Mutating a helical minibinder against a thioredoxin family protein

A glutamate at the start of a helix marks this site, exposing both its charge and its backbone beside a leucine and several lysines. The target is a thioredoxin family protein from a Calditrichota bacterium, and the binder has 89 residues. Every structure and effect here is predicted, and no measured binding data are involved.

Target sequence: MKNTLIIFLLFSTAVFAGETWVSSFDDAKLIAAKNDKKILLYFSGSDWCRPCILLKKKVFEKELFKKFADDNLVLALFDFPARDKNKPEPAQIAHNEKMAEIYNPEGNFPQVVLVTAEGKKISEFAGYGNETAVKYIAKLKEALAVK

Starting binder: SLLAKILIAAQYLHFAAVVKRKTTIANELLESLEEEYEQERERRGGDGPGAGELRREYERLREEIIITARASILLETIIFIIKVILILQ

In silico complex, binder last:
Amino acid sequence: MKNTLIIFLLFSTAVFAGETWVSSFDDAKLIAAKNDKKILLYFSGSDWCRPCILLKKKVFEKELFKKFADDNLVLALFDFPARDKNKPEPAQIAHNEKMAEIYNPEGNFPQVVLVTAEGKKISEFAGYGNETAVKYIAKLKEALAVK
Amino acid sequence: SLLAKILIAAQYLHFAAVVKRKTTIANELLESLEEEYEQERERRGGDGPGAGELRREYERLREEIIITARASILLETIIFIIKVILILQ
Repeated sequence: MKNTLIIFLLFSTAVFAGETWVSSFDDAKLIAAKNDKKILLYFSGSDWCRPCILLKKKVFEKELFKKFADDNLVLALFDFPARDKNKPEPAQIAHNEKMAEIYNPEGNFPQVVLVTAEGKKISEFAGYGNETAVKYIAKLKEALAVK
Repeated sequence: SLLAKILIAAQYLHFAAVVKRKTTIANELLESLEEEYEQERERRGGDGPGAGELRREYERLREEIIITARASILLETIIFIIKVILILQ
């Protein structure tokens, strides 16, 4: 009984590392369905898109956002790097391109799209207006109808 | 005992992580509030009508964030102390 309690206490001390960005839409949909969450699709140019870099730094890397995302979202990243050393495997490139054909046909960077676990679009947000993390999260909450 | 020391160490690590996260969130809220205040002050041209009221509202909200964060961390500290007492029994 005391040894079992030690095991529970050790597991209960896990420090949150924040959210994980998945790269497979099928995986994102499975996780979202299992946990009754929506999906945030993020189309980024991680090594050339200055507004994408700012959005990541000012919003997605904040603990405020990670806490909000842990409670409400599955996060999916579809990156389109320009430098060869940053490019993912060809299958992932093709996957990202197919995702952009469906959810980012205008080619906006950054592009954030909120979808249901089934992939039905809820809202989309083109670009980054230099909002604070608090204001960006408020915008997402309104679109998701959460309080 | 060795078991008690292991349990207390685990509880301290959890406590420290929770306090660090709460402190980080409070600082992020304060940074957002300051940025929003500076943007609104600049939009109004600085010392225009209502500048004093804007500054007082900023200071009030800032103080609210600080007090709330401190109270939350104090509560976590009390919870940690209680857990240590229970382990040592």

The binder's first helix runs past that glutamate, target E63, toward target T132 and K135. Each round mutates the template, the best binder so far. Mutated positions always belong to the binder, and the partners they touch belong to the target.

Round 1 makes R21→Y and E36→W. R21 touches target F16 and forms salt bridges with E63 and D70, while E36 hydrogen-bonds to T132 and touches K135. Predicted binding worsens. Y21 still meets F16 and E63 but bridges neither acid, and W36 has no lasting partner. Either polar loss could be responsible.

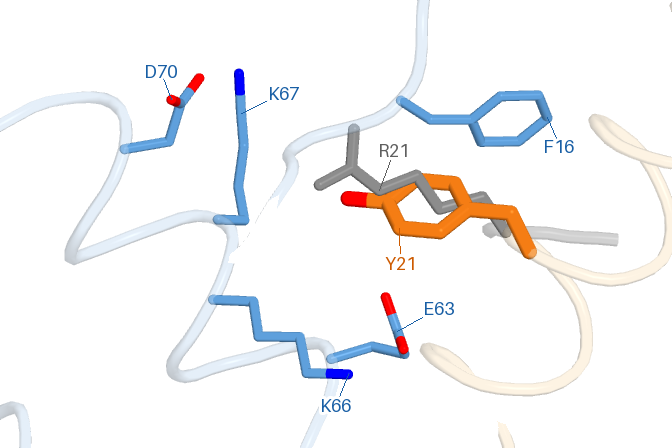
R21→Y near target F16, E63 and D70, with the old side chain gray, the new one orange and target residues blue. Dashes in these pictures mark polar contacts in a single prediction; the description keeps to bonds found in a majority of the models.

Round 2 makes S32→D, where serine rests against target T132 and V134, and K83→F, away from the interface on the second helix. The computed call is a gain, and the pair becomes the template. D32 adds hydrogen bonds to the backbone of target A133 and V134, while F83 finds no partner yet. A carboxylate suits the free amides at a helix start, which plausibly explains the gain, though neither mutation is isolated.

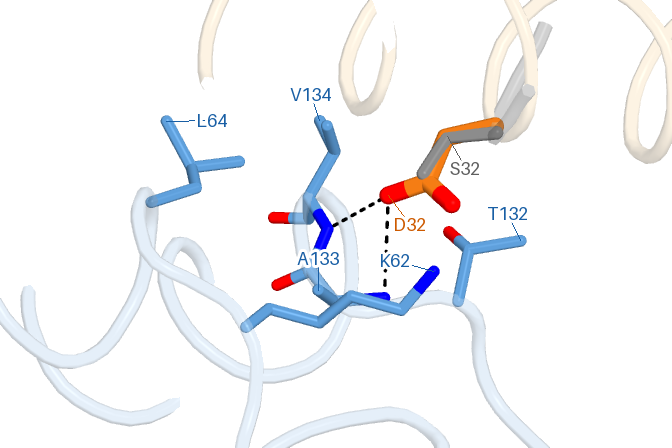
S32→D beside target T132, A133 and V134.

Round 3 makes D32→W, E36→F and F83→L. D32 holds the target backbone, E36 bonds to T132, and F83 has no partner. Modelled binding is much weaker, with no reliable placement of the binder. Neither aromatic side chain can accept hydrogen bonds as the acids do, a likely cause.

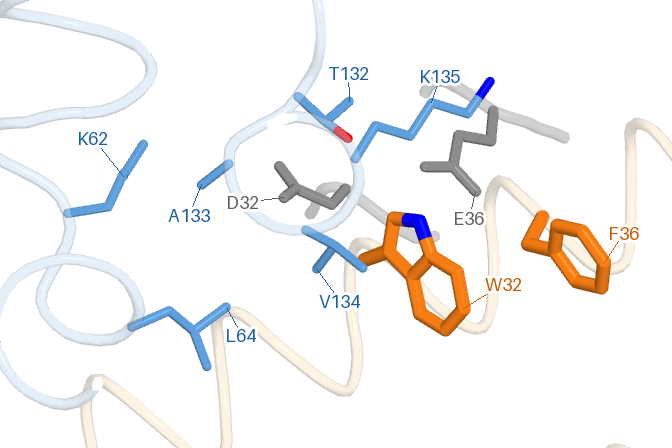
D32→W and E36→F near target T132, A133, V134 and K135.

Round 4 makes R21→V, I25→L and D32→Y. R21 bridges target E63 and D70, I25 lies against E63, L64 and K67, and D32 bonds to backbone. The change seems to hurt predicted binding badly. The binder sits differently, with V21 on target F16, L25 on F16, E63 and L64, and Y32 on V134. Nonpolar contact apparently fails to replace the lost polar anchors.

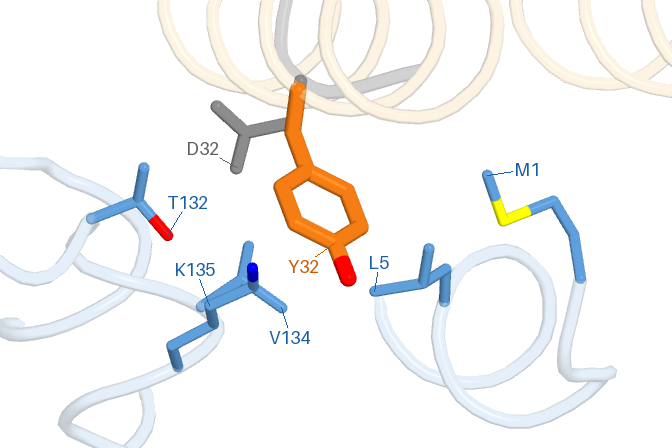
D32→Y near target T132, V134 and K135, with the old binder laid onto the new pose.

Round 5 makes L29→I and F83→K. L29 touches target L64, and F83 touches nothing consistently. Computed binding worsens sharply, and no dependable complex forms. Isoleucine's branching near the backbone may fit poorly, or F83 may matter in ways its contacts do not show.

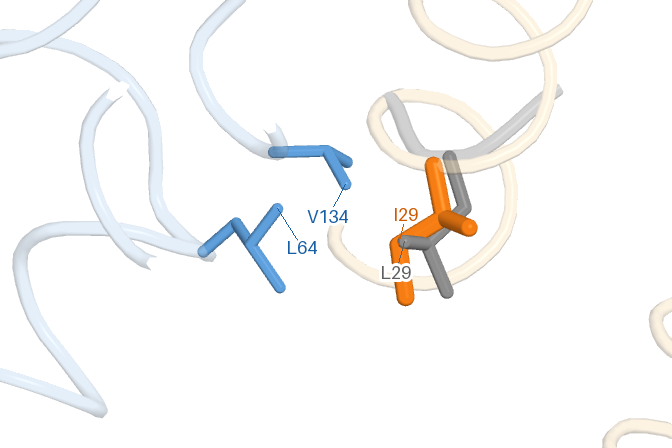
L29→I near target L64 and V134, with the variant laid onto the earlier pose.

Round 6 makes L29→M, E36→D and I82→L. L29 meets target L64, E36 meets T132 and K135, and I82 is off the interface. The predicted result is a gain, and all three carry forward. M29 and D36 keep the same partners and L82 has none, but the pose shifts and binder E31 loses its salt bridge to target K62. Flexible methionine or the shorter acid may let the helix settle better.

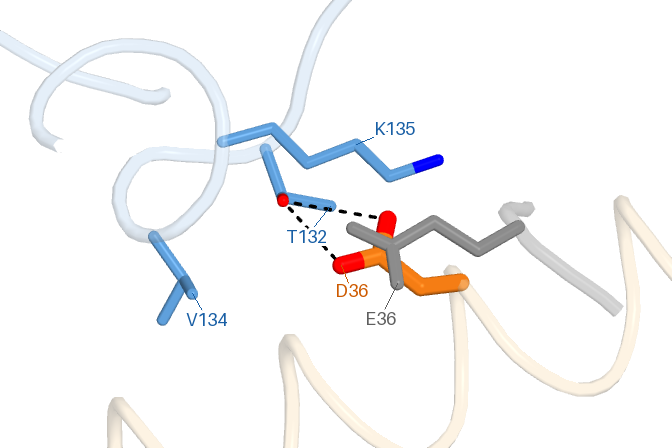
E36→D beside target T132, V134 and K135.

Round 7 makes T24→I, D36→E and T68→S. T24 touches target E63, D36 bonds to T132, and T68 has no partner. Expected binding is about the same, so the template stays. The pose shifts, but I24 and E36 retain those contacts. Either acid seems workable at 36, which weakens the case for its length explaining round 6.

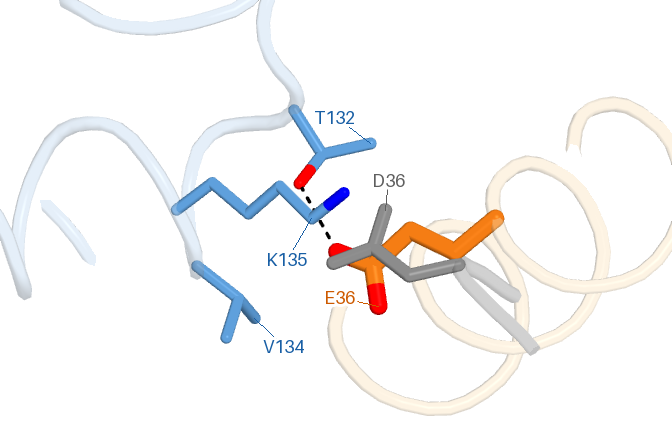
D36→E beside target T132, V134 and K135.

Round 8 makes L13→P, at a position without a partner, and R21→F, at the arginine bridging target E63 and D70. The pair appears very harmful to modelled binding, leaving the binder's position uncertain. Phenylalanine cannot pair with acids, and proline may disrupt the helix.

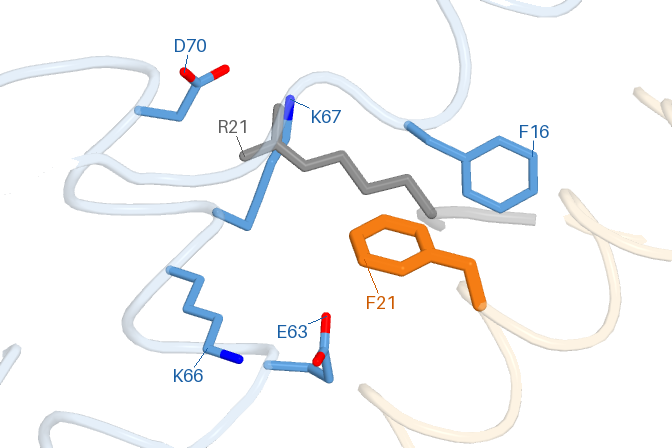
R21→F near target F16, E63 and D70.

Round 9 makes A9→L, A10→L and A17→P. Of these alanines, only A17 touches the target, at F16. Predicted binding holds roughly level, and the template is kept. P17 still meets F16, and the leucines gain no partners. The model tolerates this proline, for reasons the contacts do not reveal.

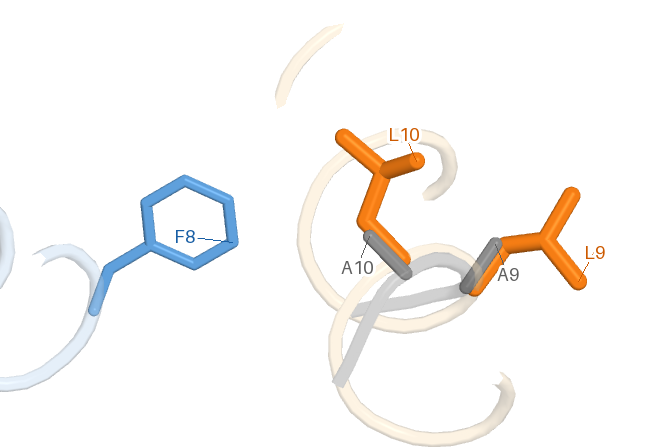
A9→L and A10→L near target F8, with the old binder laid onto the new pose.

Round 10 makes A9→S, off the interface, and E35→R, where glutamate bridges target K58 and touches T132. The computed call is a large loss, without a trustworthy binding mode. Arginine probably turns the attraction to K58 into repulsion.

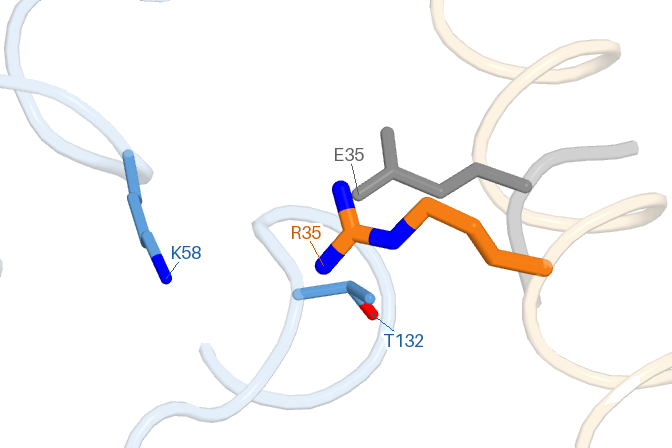
E35→R near target K58 and T132.

Round 11 makes L13→N, D32→A and D36→L. L13 has no partner, D32 now bridges target K62 as well as bonding to backbone, and D36 bonds to T132. Predicted binding is far weaker, and docking becomes unreliable. With a small residue at 32 faring like the bulky ones, the missing carboxylates look a better explanation than crowding alone.

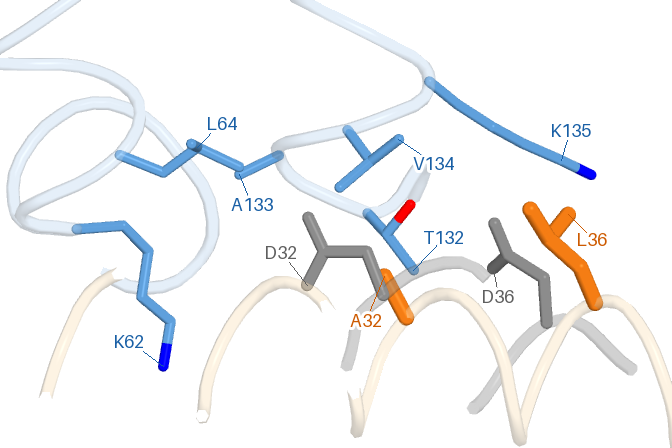
D32→A and D36→L near target K62, T132, V134 and K135.

Round 12 makes Q11→E, R21→K and E35→K. Q11 has no partner here, R21 bridges target E63 and D70, and E35 bridges K58. The set seems to hurt computed binding greatly, and no clear arrangement emerges. Another positive charge facing K58 is the likely problem, so lysine at 21 cannot be judged separately.

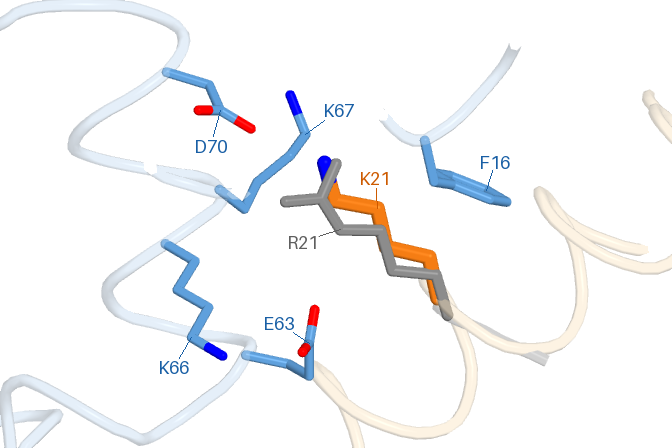
R21→K near target E63 and D70, with the variant laid onto the earlier pose.

Round 13 makes E34→K and Q39→N, where neither original residue holds the target. Modelled binding improves, and this becomes the template. The pose shifts, but K34 and N39 also lack partners, so their contacts do not explain the improvement.

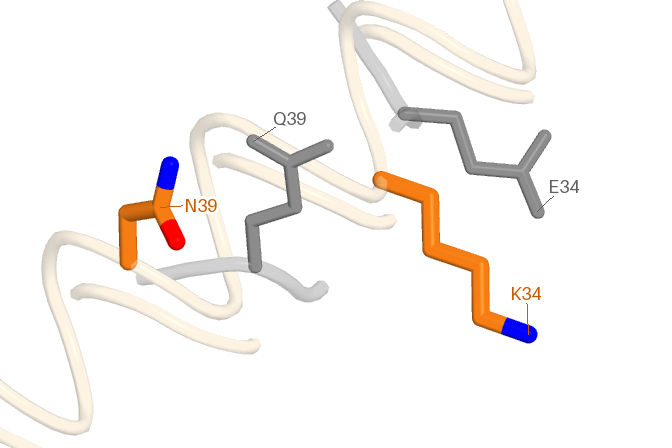
E34→K and Q39→N, with no target residue close enough to draw.

Round 14 makes H14→N, D36→T and L86→I. In this template, H14 bonds to the backbone of target S12 and A14, D36 bonds to T132, and L86 lies against L5 and F8. The predicted verdict is a heavy loss. N14 only grazes A14, T36 only brushes T132 and K135, and I86 loses contact. Each replacement may lack the reach or shape required.

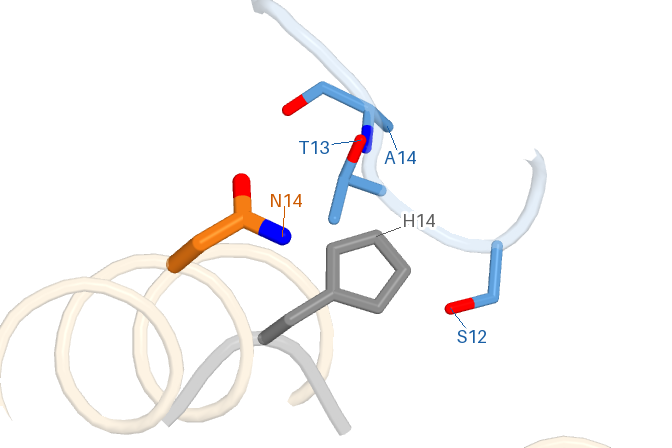
H14→N beside target S12, T13 and A14.

Round 15 makes I25→F and F83→V. I25 meets target E63, L64 and K67, and F83 now covers F8 and L9. Expected binding is much weaker. F25 keeps the same partners, but V83 reaches only F8, and binder R21 loses target K67 and its bridge to D70. The ring at 25 may displace the arginine, while valine covers less nonpolar surface.

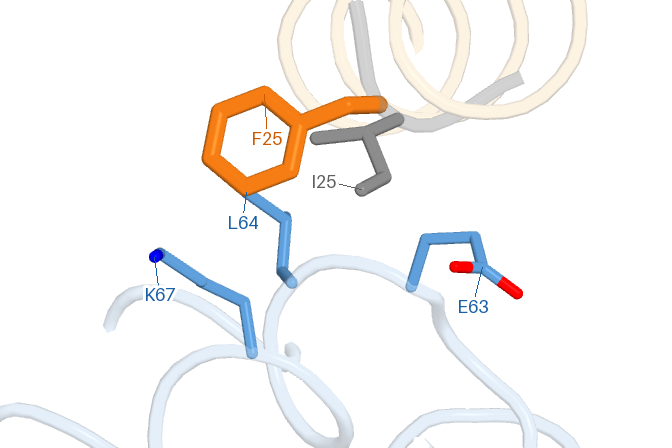
I25→F against target E63, L64 and K67.

Round 16 makes E28→L and D36→M. E28 hydrogen-bonds to the backbone of target E63 and L64, and D36 to T132. The change seems very damaging to predicted binding, with no credible docking. E28 probably caps a target helix, which leucine cannot do, and methionine is a poor partner for a hydroxyl.

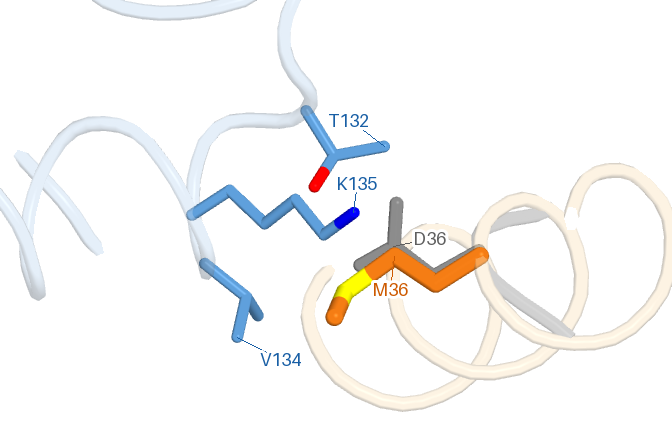
D36→M near target T132, V134 and K135, with the variant laid onto the earlier pose.

Round 17 makes D32→G and D36→A, replacing the acids that engage target K62, T132 and the A133 and V134 backbone. Computed binding worsens greatly, and the placement is doubtful. With nothing else changed, this points to the pair's importance, although glycine may also loosen the helix.

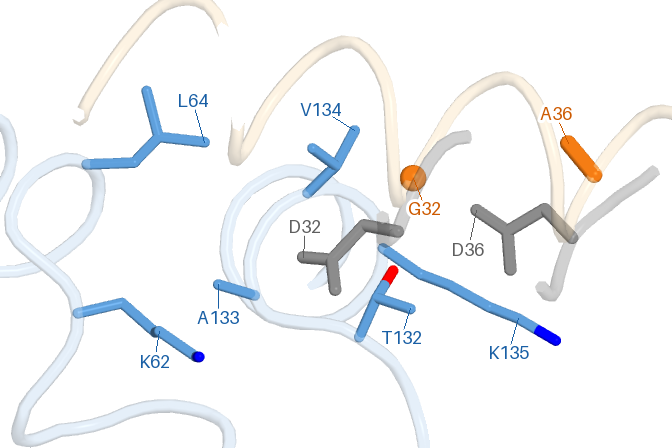
D32→G and D36→A near target K62, T132, A133 and V134.

Round 18 makes R21→I, D32→S and D36→H. R21 bridges target E63 and D70, D32 holds K62 and backbone, and D36 bonds to T132. The modelled call is a large loss, and the binder finds no convincing position. Serine at 32 supports a complex in the starting design, so the combined loss of charged anchors is the likelier cause.

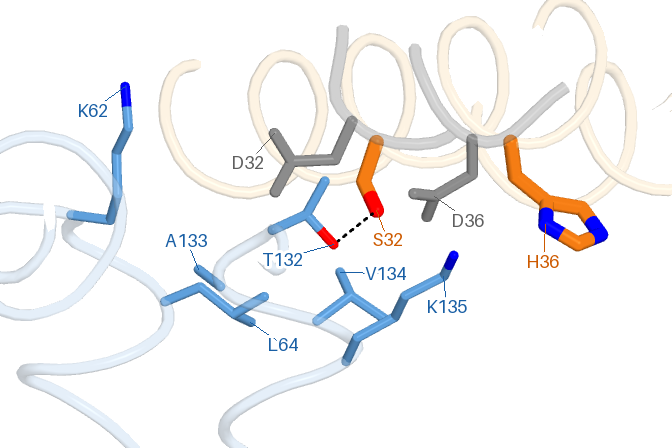
D32→S and D36→H near target K62, T132, V134 and K135.

The best design is the round 13 template, carrying L29→M, S32→D, E34→K, E36→D, Q39→N, I82→L and K83→F. Its predicted binding is far better than the start's, and its interface is modelled with confidence.

Final binder: SLLAKILIAAQYLHFAAVVKRKTTIANEMLEDLKEDYENERERRGGDGPGAGELRREYERLREEIIITARASILLETIIFILFVILILQ

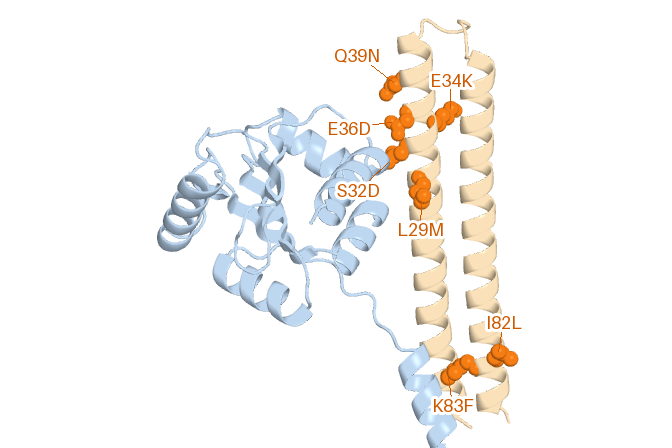
The final complex, with the target pale blue, the binder pale orange and side chains that differ from the start as orange spheres.

The predictions favor a row of acids along the binder's first helix: E28 for the backbone of target E63 and L64, D32 for K62 and the backbone of A133 and V134, E35 for K58, and aspartate or glutamate at 36 for T132. They also favor binder R21, bridging target E63 and D70, and H14, bonding to the backbone of S12 and A14.

Nonpolar side chains complete the modelled interface. Binder I25 and M29 cover target L64, A17 and V18 meet F16, and F83, L86 and I87 lie along L5, F8 and L9. Because mutations come in groups, these preferences remain inferences. The predictions argue against a positive charge at 35, nonpolar replacements for R21 or the acids, and probably extra bulk at 25 or smaller side chains at 14 and 83.